Side-chain choices in a minibinder for an LtfC/p132/Gp6 beta-sandwich protein

How can a helical binder cover a surface where aromatic and aliphatic side chains lie among charged ones that are costly to take out of water? That is the problem posed by the strands and loops of this site on the LtfC/p132/Gp6 beta-sandwich domain-containing protein.

Target sequence: MAVSLKKKVQNFTIDQGATFEKTIGAENSSSAAVTISSGTVAGGIIKNFAYANTLQTFTTSLSGANCTFSLTATQTAALAEGKYYYSLTYTQSGGTVKERLAEGLITISPSAEIDNG

Starting minibinder, 92 residues: SLADIMEFRRESQAFMRPLQRFANTIRQELRELRQERQRMRQQGQQNAEQEELEREIAQAEQSLAELEDFMKEQERGYRAQMAKRMAALAAQ

Modelled complex:
Amino acid sequence: MAVSLKKKVQNFTIDQGATFEKTIGAENSSSAAVTISSGTVAGGIIKNFAYANTLQTFTTSLSGANCTFSLTATQTAALAEGKYYYSLTYTQSGGTVKERLAEGLITISPSAEIDNG
Amino acid sequence: SLADIMEFRRESQAFMRPLQRFANTIRQELRELRQERQRMRQQGQQNAEQEELEREIAQAEQSLAELEDFMKEQERGYRAQMAKRMAALAAQ
């Protein structure tokens, strides 16, 4: 199978404790949209050695060429401030062909909220 | 234990490998963008497309610098953790 996806490199900033959601569109090397909704996408925030194993898994939803991926407020609150590597991997229908959909760095910006507890 | 140290090294290599591939992806994107910039300069064009290309190049350059800094931070963290594990092993 020819390589069908152009890998996307995108960096994001997430406010700690805020819900995070983004949508990206899958494209081939000619920048044409590629339908991915018949397959699956999985991914998450992998590691930062300074903070040990701080891992969060994205919730994903596919529609046509679009992948929406998200973290809940509880998940983003659990991440210490700093930078993390993330990736999203697409698996074609049938489960044998896998392609990198996106990757980048995520910066967790600390909450400025005052604890009223 | 020695087995824990070897597993930590293996895990670190598995983490760093995708970061190296990610950096190479950005370097390839930069190469392609810079080739397009050279083509536009040879044609003498100065328009909105050229300005957008310059922004894309600057963004990719900044992303690569940030990734390289992140990779250096991870390497320093790895070395510090390895030194602690080696010292703990030597104290047994």

Structures and outcomes alike are computed rather than measured, with each effect on binding predicted from how a modelled interface scores. Every swap is made in the binder, and each step is built on and compared with the running best. Target residues are always identified as such.

1. Q: What do S12Y and P18E, both in helix 1, do to the starting design? A: The calculation favors the pair, which is carried forward. Y12 lies against target F49, as serine does. P18 only grazes target Y85, whereas E18 forms a salt bridge with target R100, despite the like charge of target E103 nearby. Removing proline may also steady the helix, but neither swap can take sole credit.

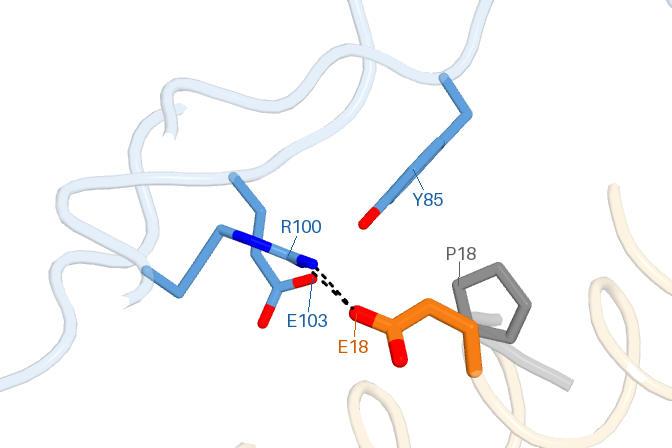
P18E near target Y85, R100 and E103, with the old side chain gray, the new one orange and target residues blue. Throughout, dashed lines are the polar contacts of just the one model drawn; the text follows the consensus of the predictions, so the two can differ.

2. Q: How does L19E in helix 1 fare? A: It is far inferior by the score. L19 rests on target Y85, and with glutamate there the binder has no reliable placement. A charge probably sits poorly against this ring.

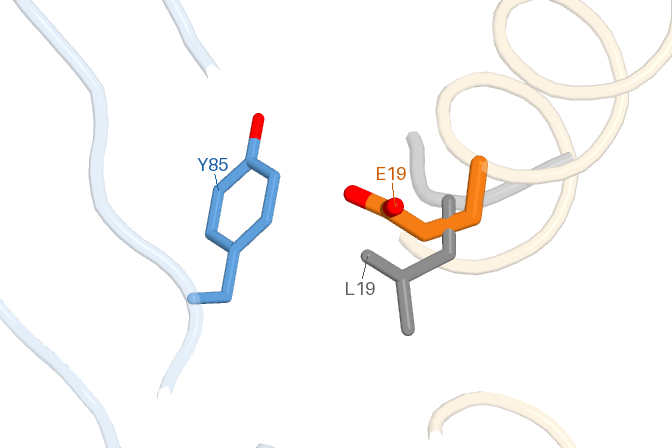
L19E beside target Y85.

3. Q: What follows from F15W in helix 1 with F70E in helix 2? A: The calculation strongly disfavors them. F15 meets target I46, F49 and Y85, while F70 covers target K47, K83, Y84, Y85 and L105. The variant's position is uncertain, and added bulk, buried charge or both could be responsible.

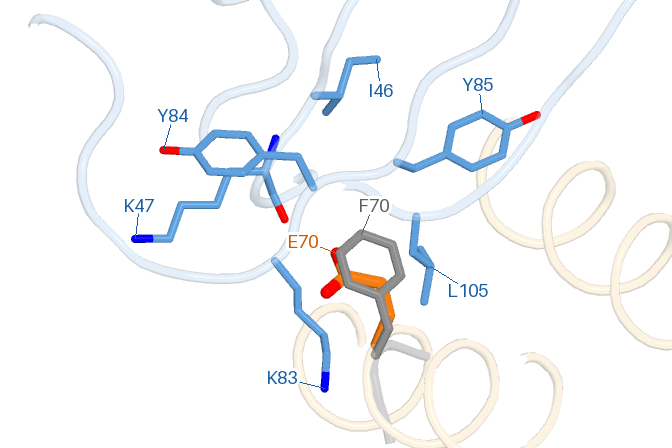
F70E laid onto the earlier design's pose, near target K83, Y84, Y85 and L105.

4. Q: What is the effect of Q74G in helix 2? A: The score is essentially level, so the running best stands. Q74 hydrogen-bonds to the backbone of target K47 and F49 and leans on target N48; glycine merely brushes that loop. New contacts between binder E18 and target Y85 may offset the loss.

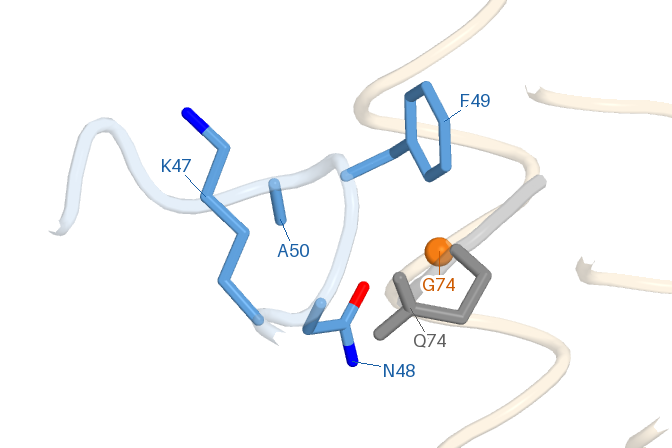
Q74G beside target K47, N48, F49 and A50.

5. Q: How do F70H and Q74H fare together? A: They are far inferior by the score. The F70 packing and Q74 backbone hydrogen bonds give way to a complex that cannot be modelled with confidence. Histidine may be too polar for position 70, though the swaps are not separated.

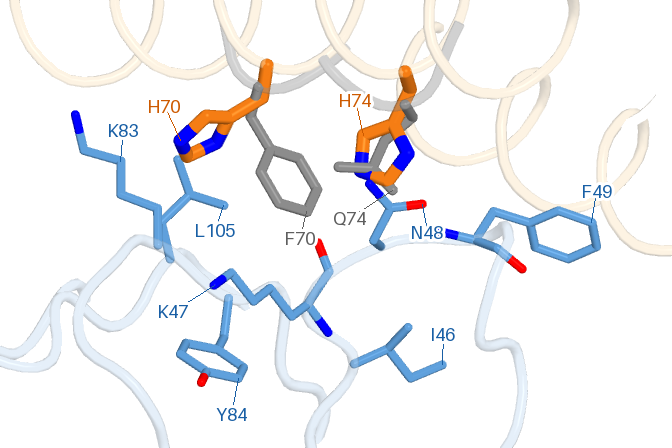
F70H and Q74H laid onto the earlier design's pose, near target N48, F49, K83, Y84 and L105.

6. Q: What does Q74N do? A: It is heavily disfavored by the calculation. The shorter amide keeps the contact with target N48 and the hydrogen bond to the target F49 backbone, losing the one to target K47. Glycine loses that bond without penalty, so the contacts do not explain the drop.

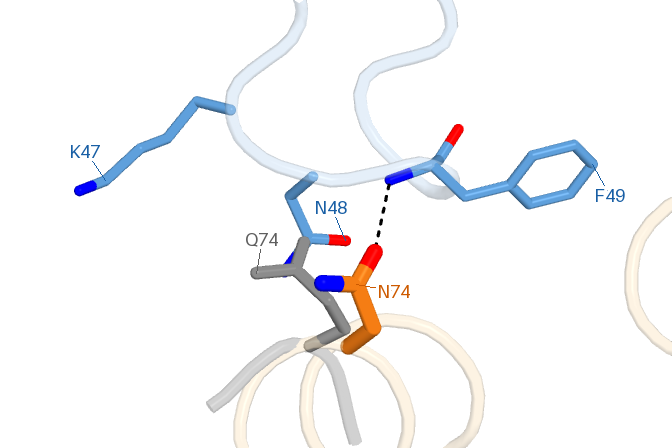
Q74N beside target K47, N48 and F49.

7. Q: How does F15I compare with the running best? A: By the score, it is much inferior. Isoleucine retains target I46 and F49 but loses target Y85, and a new salt bridge from binder E11 to target K47 does not compensate. The phenyl ring seems better shaped to span the target's aromatic residues.

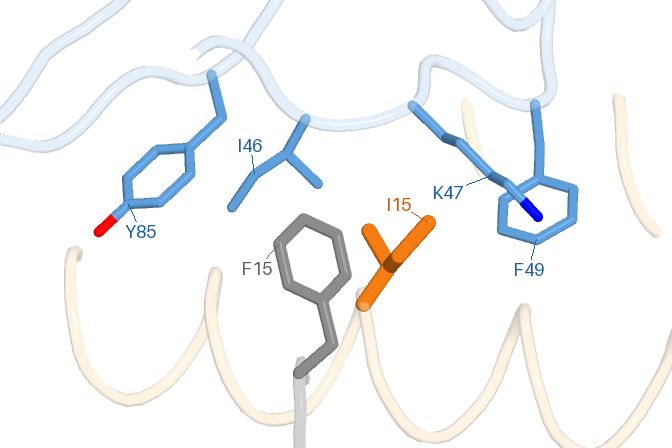
F15I among target I46, K47, F49 and Y85.

8. Q: What happens with F22S in helix 1 plus F70V? A: The pair is strongly disfavored by the calculation. F22 lies across target V9, Y85, E103 and G104. With both rings replaced by small side chains, no dependable arrangement emerges, plausibly because too much nonpolar surface is gone.

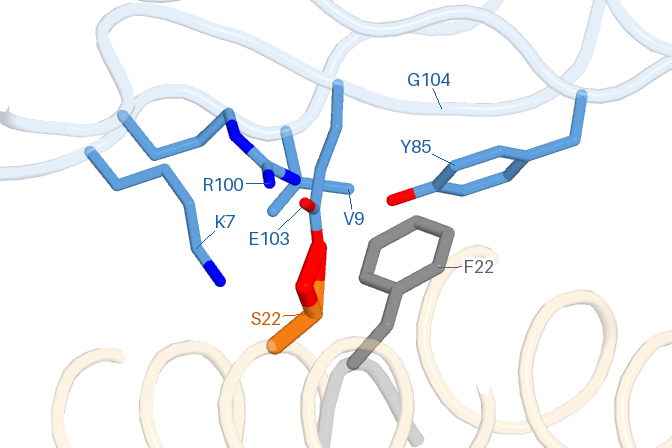
F22S near target V9, Y85, E103 and G104.

9. Q: Where does E18W rank? A: It is far inferior to the running best by the score. Tryptophan settles against target Y85 and E103 but gives up the salt bridge to target R100. Charge pairing appears more useful here than a large ring.

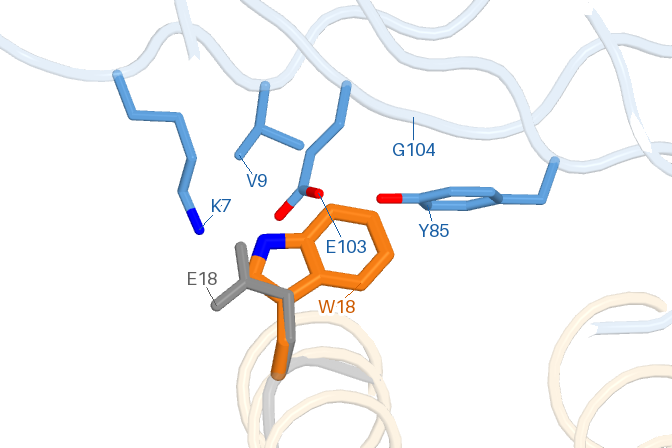
E18W near target Y85 and E103, with the old binder laid onto the new pose.

10. Q: What comes of S63N in helix 2? A: The calculation favors it, and it joins the running best. Serine hydrogen-bonds to target N11, while asparagine only skims target V9 and N11, which hardly explains the gain. The benefit may be indirect, as binder E18 picks up packing and a hydrogen bond with target Y85.

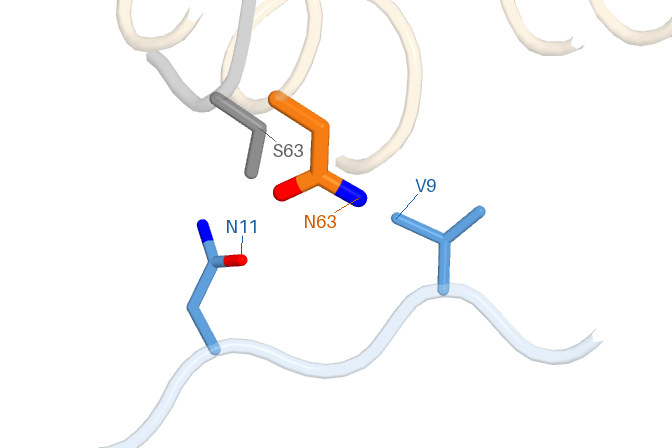
S63N beside target V9 and N11.

11. Q: How is F22I judged? A: The calculation disfavors it by a wide margin. Isoleucine reaches target V9 and E103 but no longer target Y85 or G104, and binder E18 also parts from that tyrosine. Hydrophobicity alone seems insufficient without a broad, flat ring.

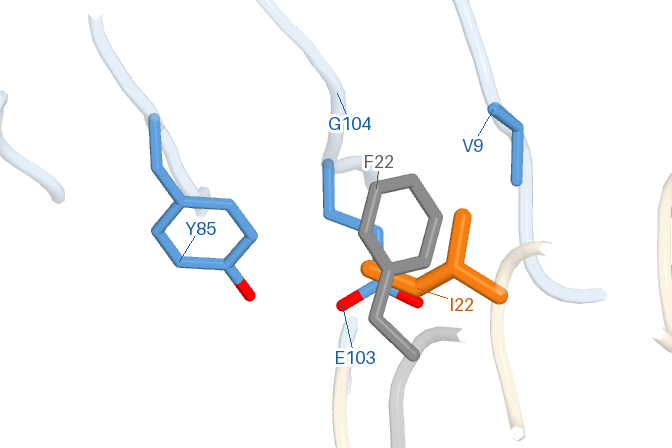
F22I near target V9, Y85, E103 and G104.

12. Q: What does F70M bring? A: The variant is much inferior by the score. Methionine meets the same target residues, K83, Y84, Y85 and L105, but binder F15 and E18 lose their hold on target Y85. The rigid ring may help seat the neighboring helix.

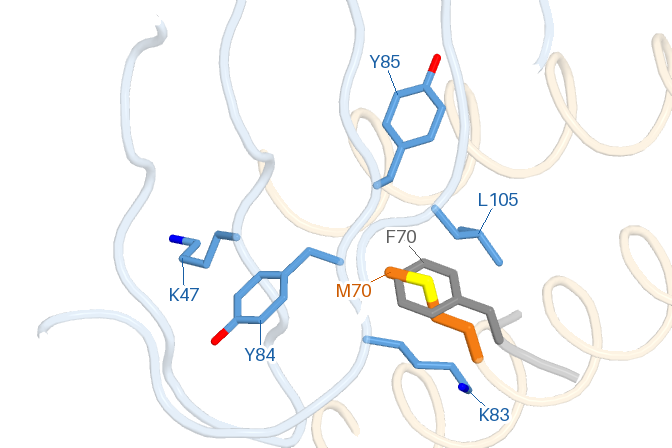
F70M among target K83, Y84, Y85 and L105.

13. Q: What about F70N with R85K, both in helix 2? A: The calculation strongly disfavors the combination. The broad F70 contact shrinks to a glancing one with target K83, and binder position 85 loses its faint touch on target Y51. F70N is the likelier cause, although it is not isolated.

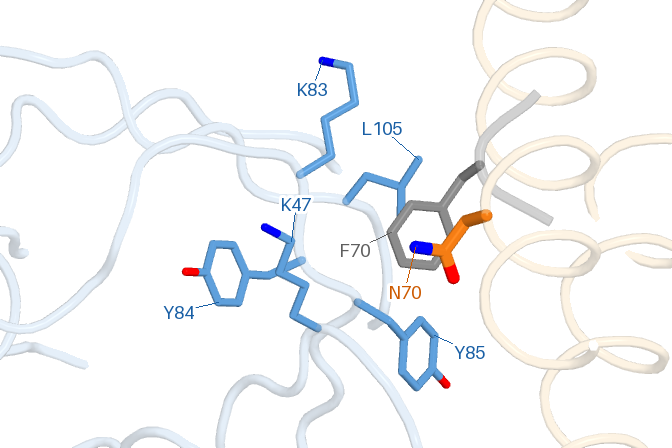
F70N near target K83, Y84, Y85 and L105.

14. Q: How does L19K turn out? A: It is far inferior by the score. Leucine's contact with target Y85 gives way to an unresolved binding mode. Together with L19E, this suggests that the position rejects charge of either sign.

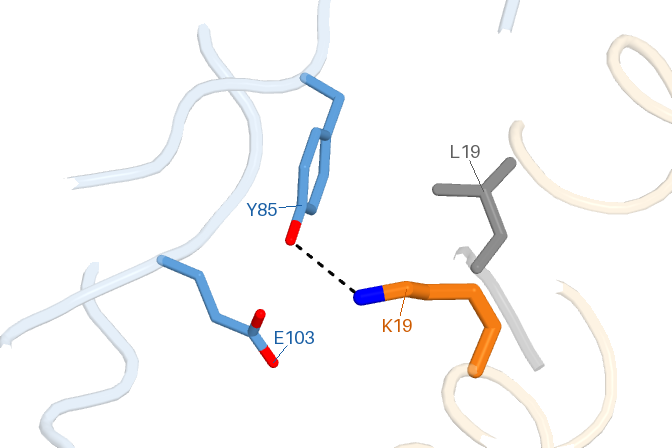
L19K near target Y85 and E103.

15. Q: What results from Q74R and Y78K in helix 2? A: The calculation is about indifferent, and neither is kept. R74 lies along target N48 and F49 without glutamine's backbone hydrogen bond, and K78 drops tyrosine's light contact with target F49. As with Q74G, that hydrogen bond looks dispensable.

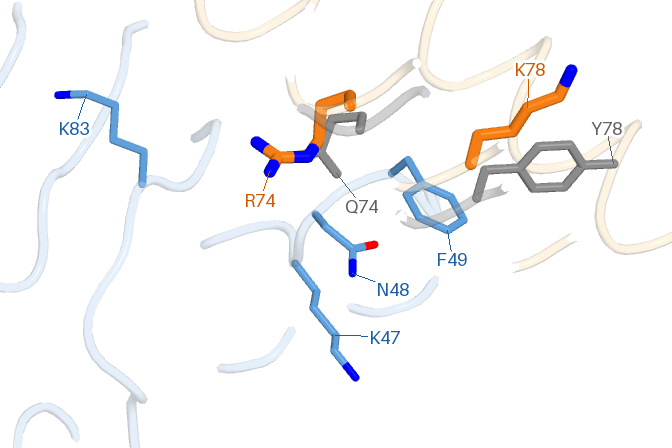
Q74R and Y78K near target K47, N48, F49 and K83.

16. Q: How do L19F and Q74F perform? A: The pair is inferior by the score. F19 stays on target Y85, while F74 meets target N48 and F49 without the backbone hydrogen bond. Binder F15 loses target Y85, perhaps through crowding, but either swap could be at fault.

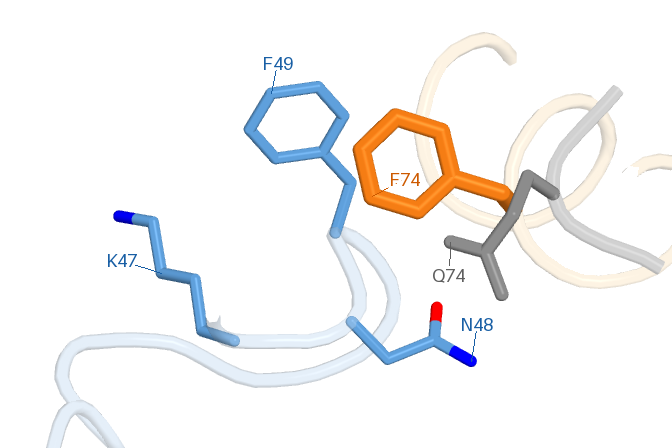
Q74F beside target K47, N48 and F49.

17. Q: What is the verdict on L19M? A: It is superior by the score and enters the running best. Like leucine, methionine rests on target Y85, although binder E18 loses its hydrogen bond to that residue. The contacts show no clear cause; a flexible, unbranched nonpolar chain may simply fit the ring better.

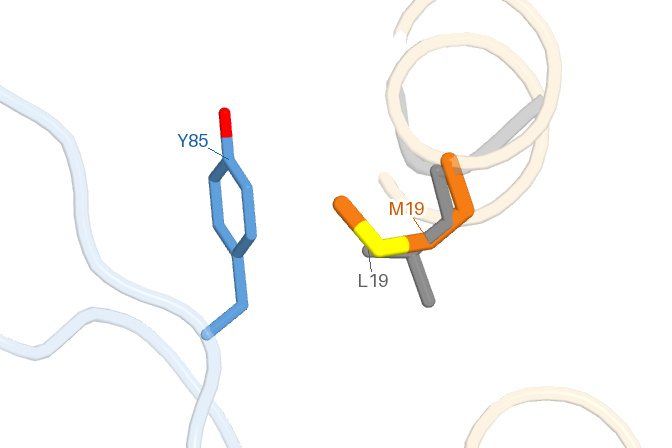
L19M beside target Y85.

18. Q: How does F70L fare? A: The calculation heavily disfavors it. Leucine only just reaches target K83, Y84, Y85 and L105, where phenylalanine sits snugly. Binder F15 also loses target Y85, and binder I26 loses target V9. The smaller side chain probably underfills this patch.

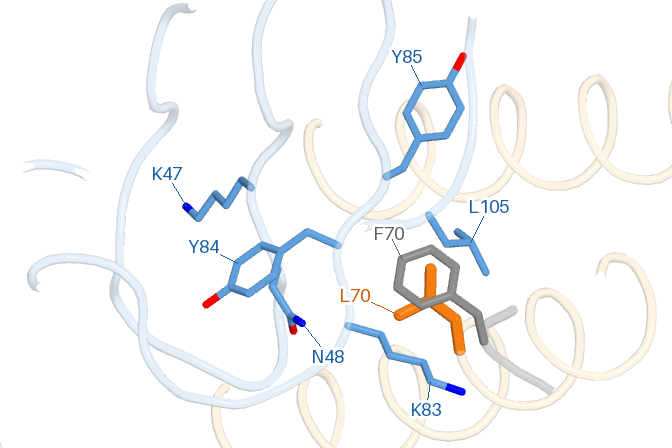
F70L near target K83, Y84, Y85 and L105.

The best design overall comes from step 17 and carries S12Y, P18E, L19M and S63N. It is far superior to the start by the score, and its interface is predicted with confidence.

Final sequence: SLADIMEFRREYQAFMREMQRFANTIRQELRELRQERQRMRQQGQQNAEQEELEREIAQAEQNLAELEDFMKEQERGYRAQMAKRMAALAAQ

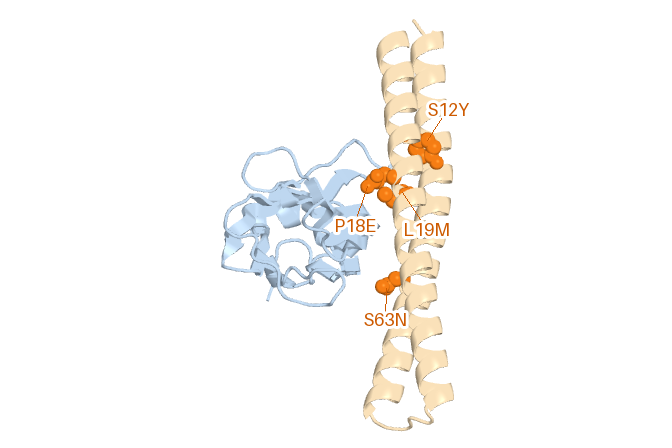
The whole final complex, with the target pale blue, the binder pale orange and side chains that differ from the start as orange spheres.

For this target, the predictions favor a nonpolar cluster around target Y85, built from binder F15, M19, F22 and F70. Phenylalanine is preferred over every replacement tried at 15, 22 and 70: F15 links target F49 and Y85, F22 extends to target V9 and G104, and F70 covers target K83 through Y85 and L105. Position 19 calls for an uncharged, nonpolar chain, with methionine ahead of leucine.

Around that cluster, the favored design pairs binder E18 with target R100, binder E11 with target K47 and binder R21 with target E103, while binder F8 and Y12 meet target F49. Of these, only E18 is tested alone. Asparagine is preferred to serine at 63, and position 74 accepts glutamine or glycine but not asparagine. The predictions argue against charge at 19, tryptophan at 18, and smaller or more polar substitutes for the three central phenylalanines.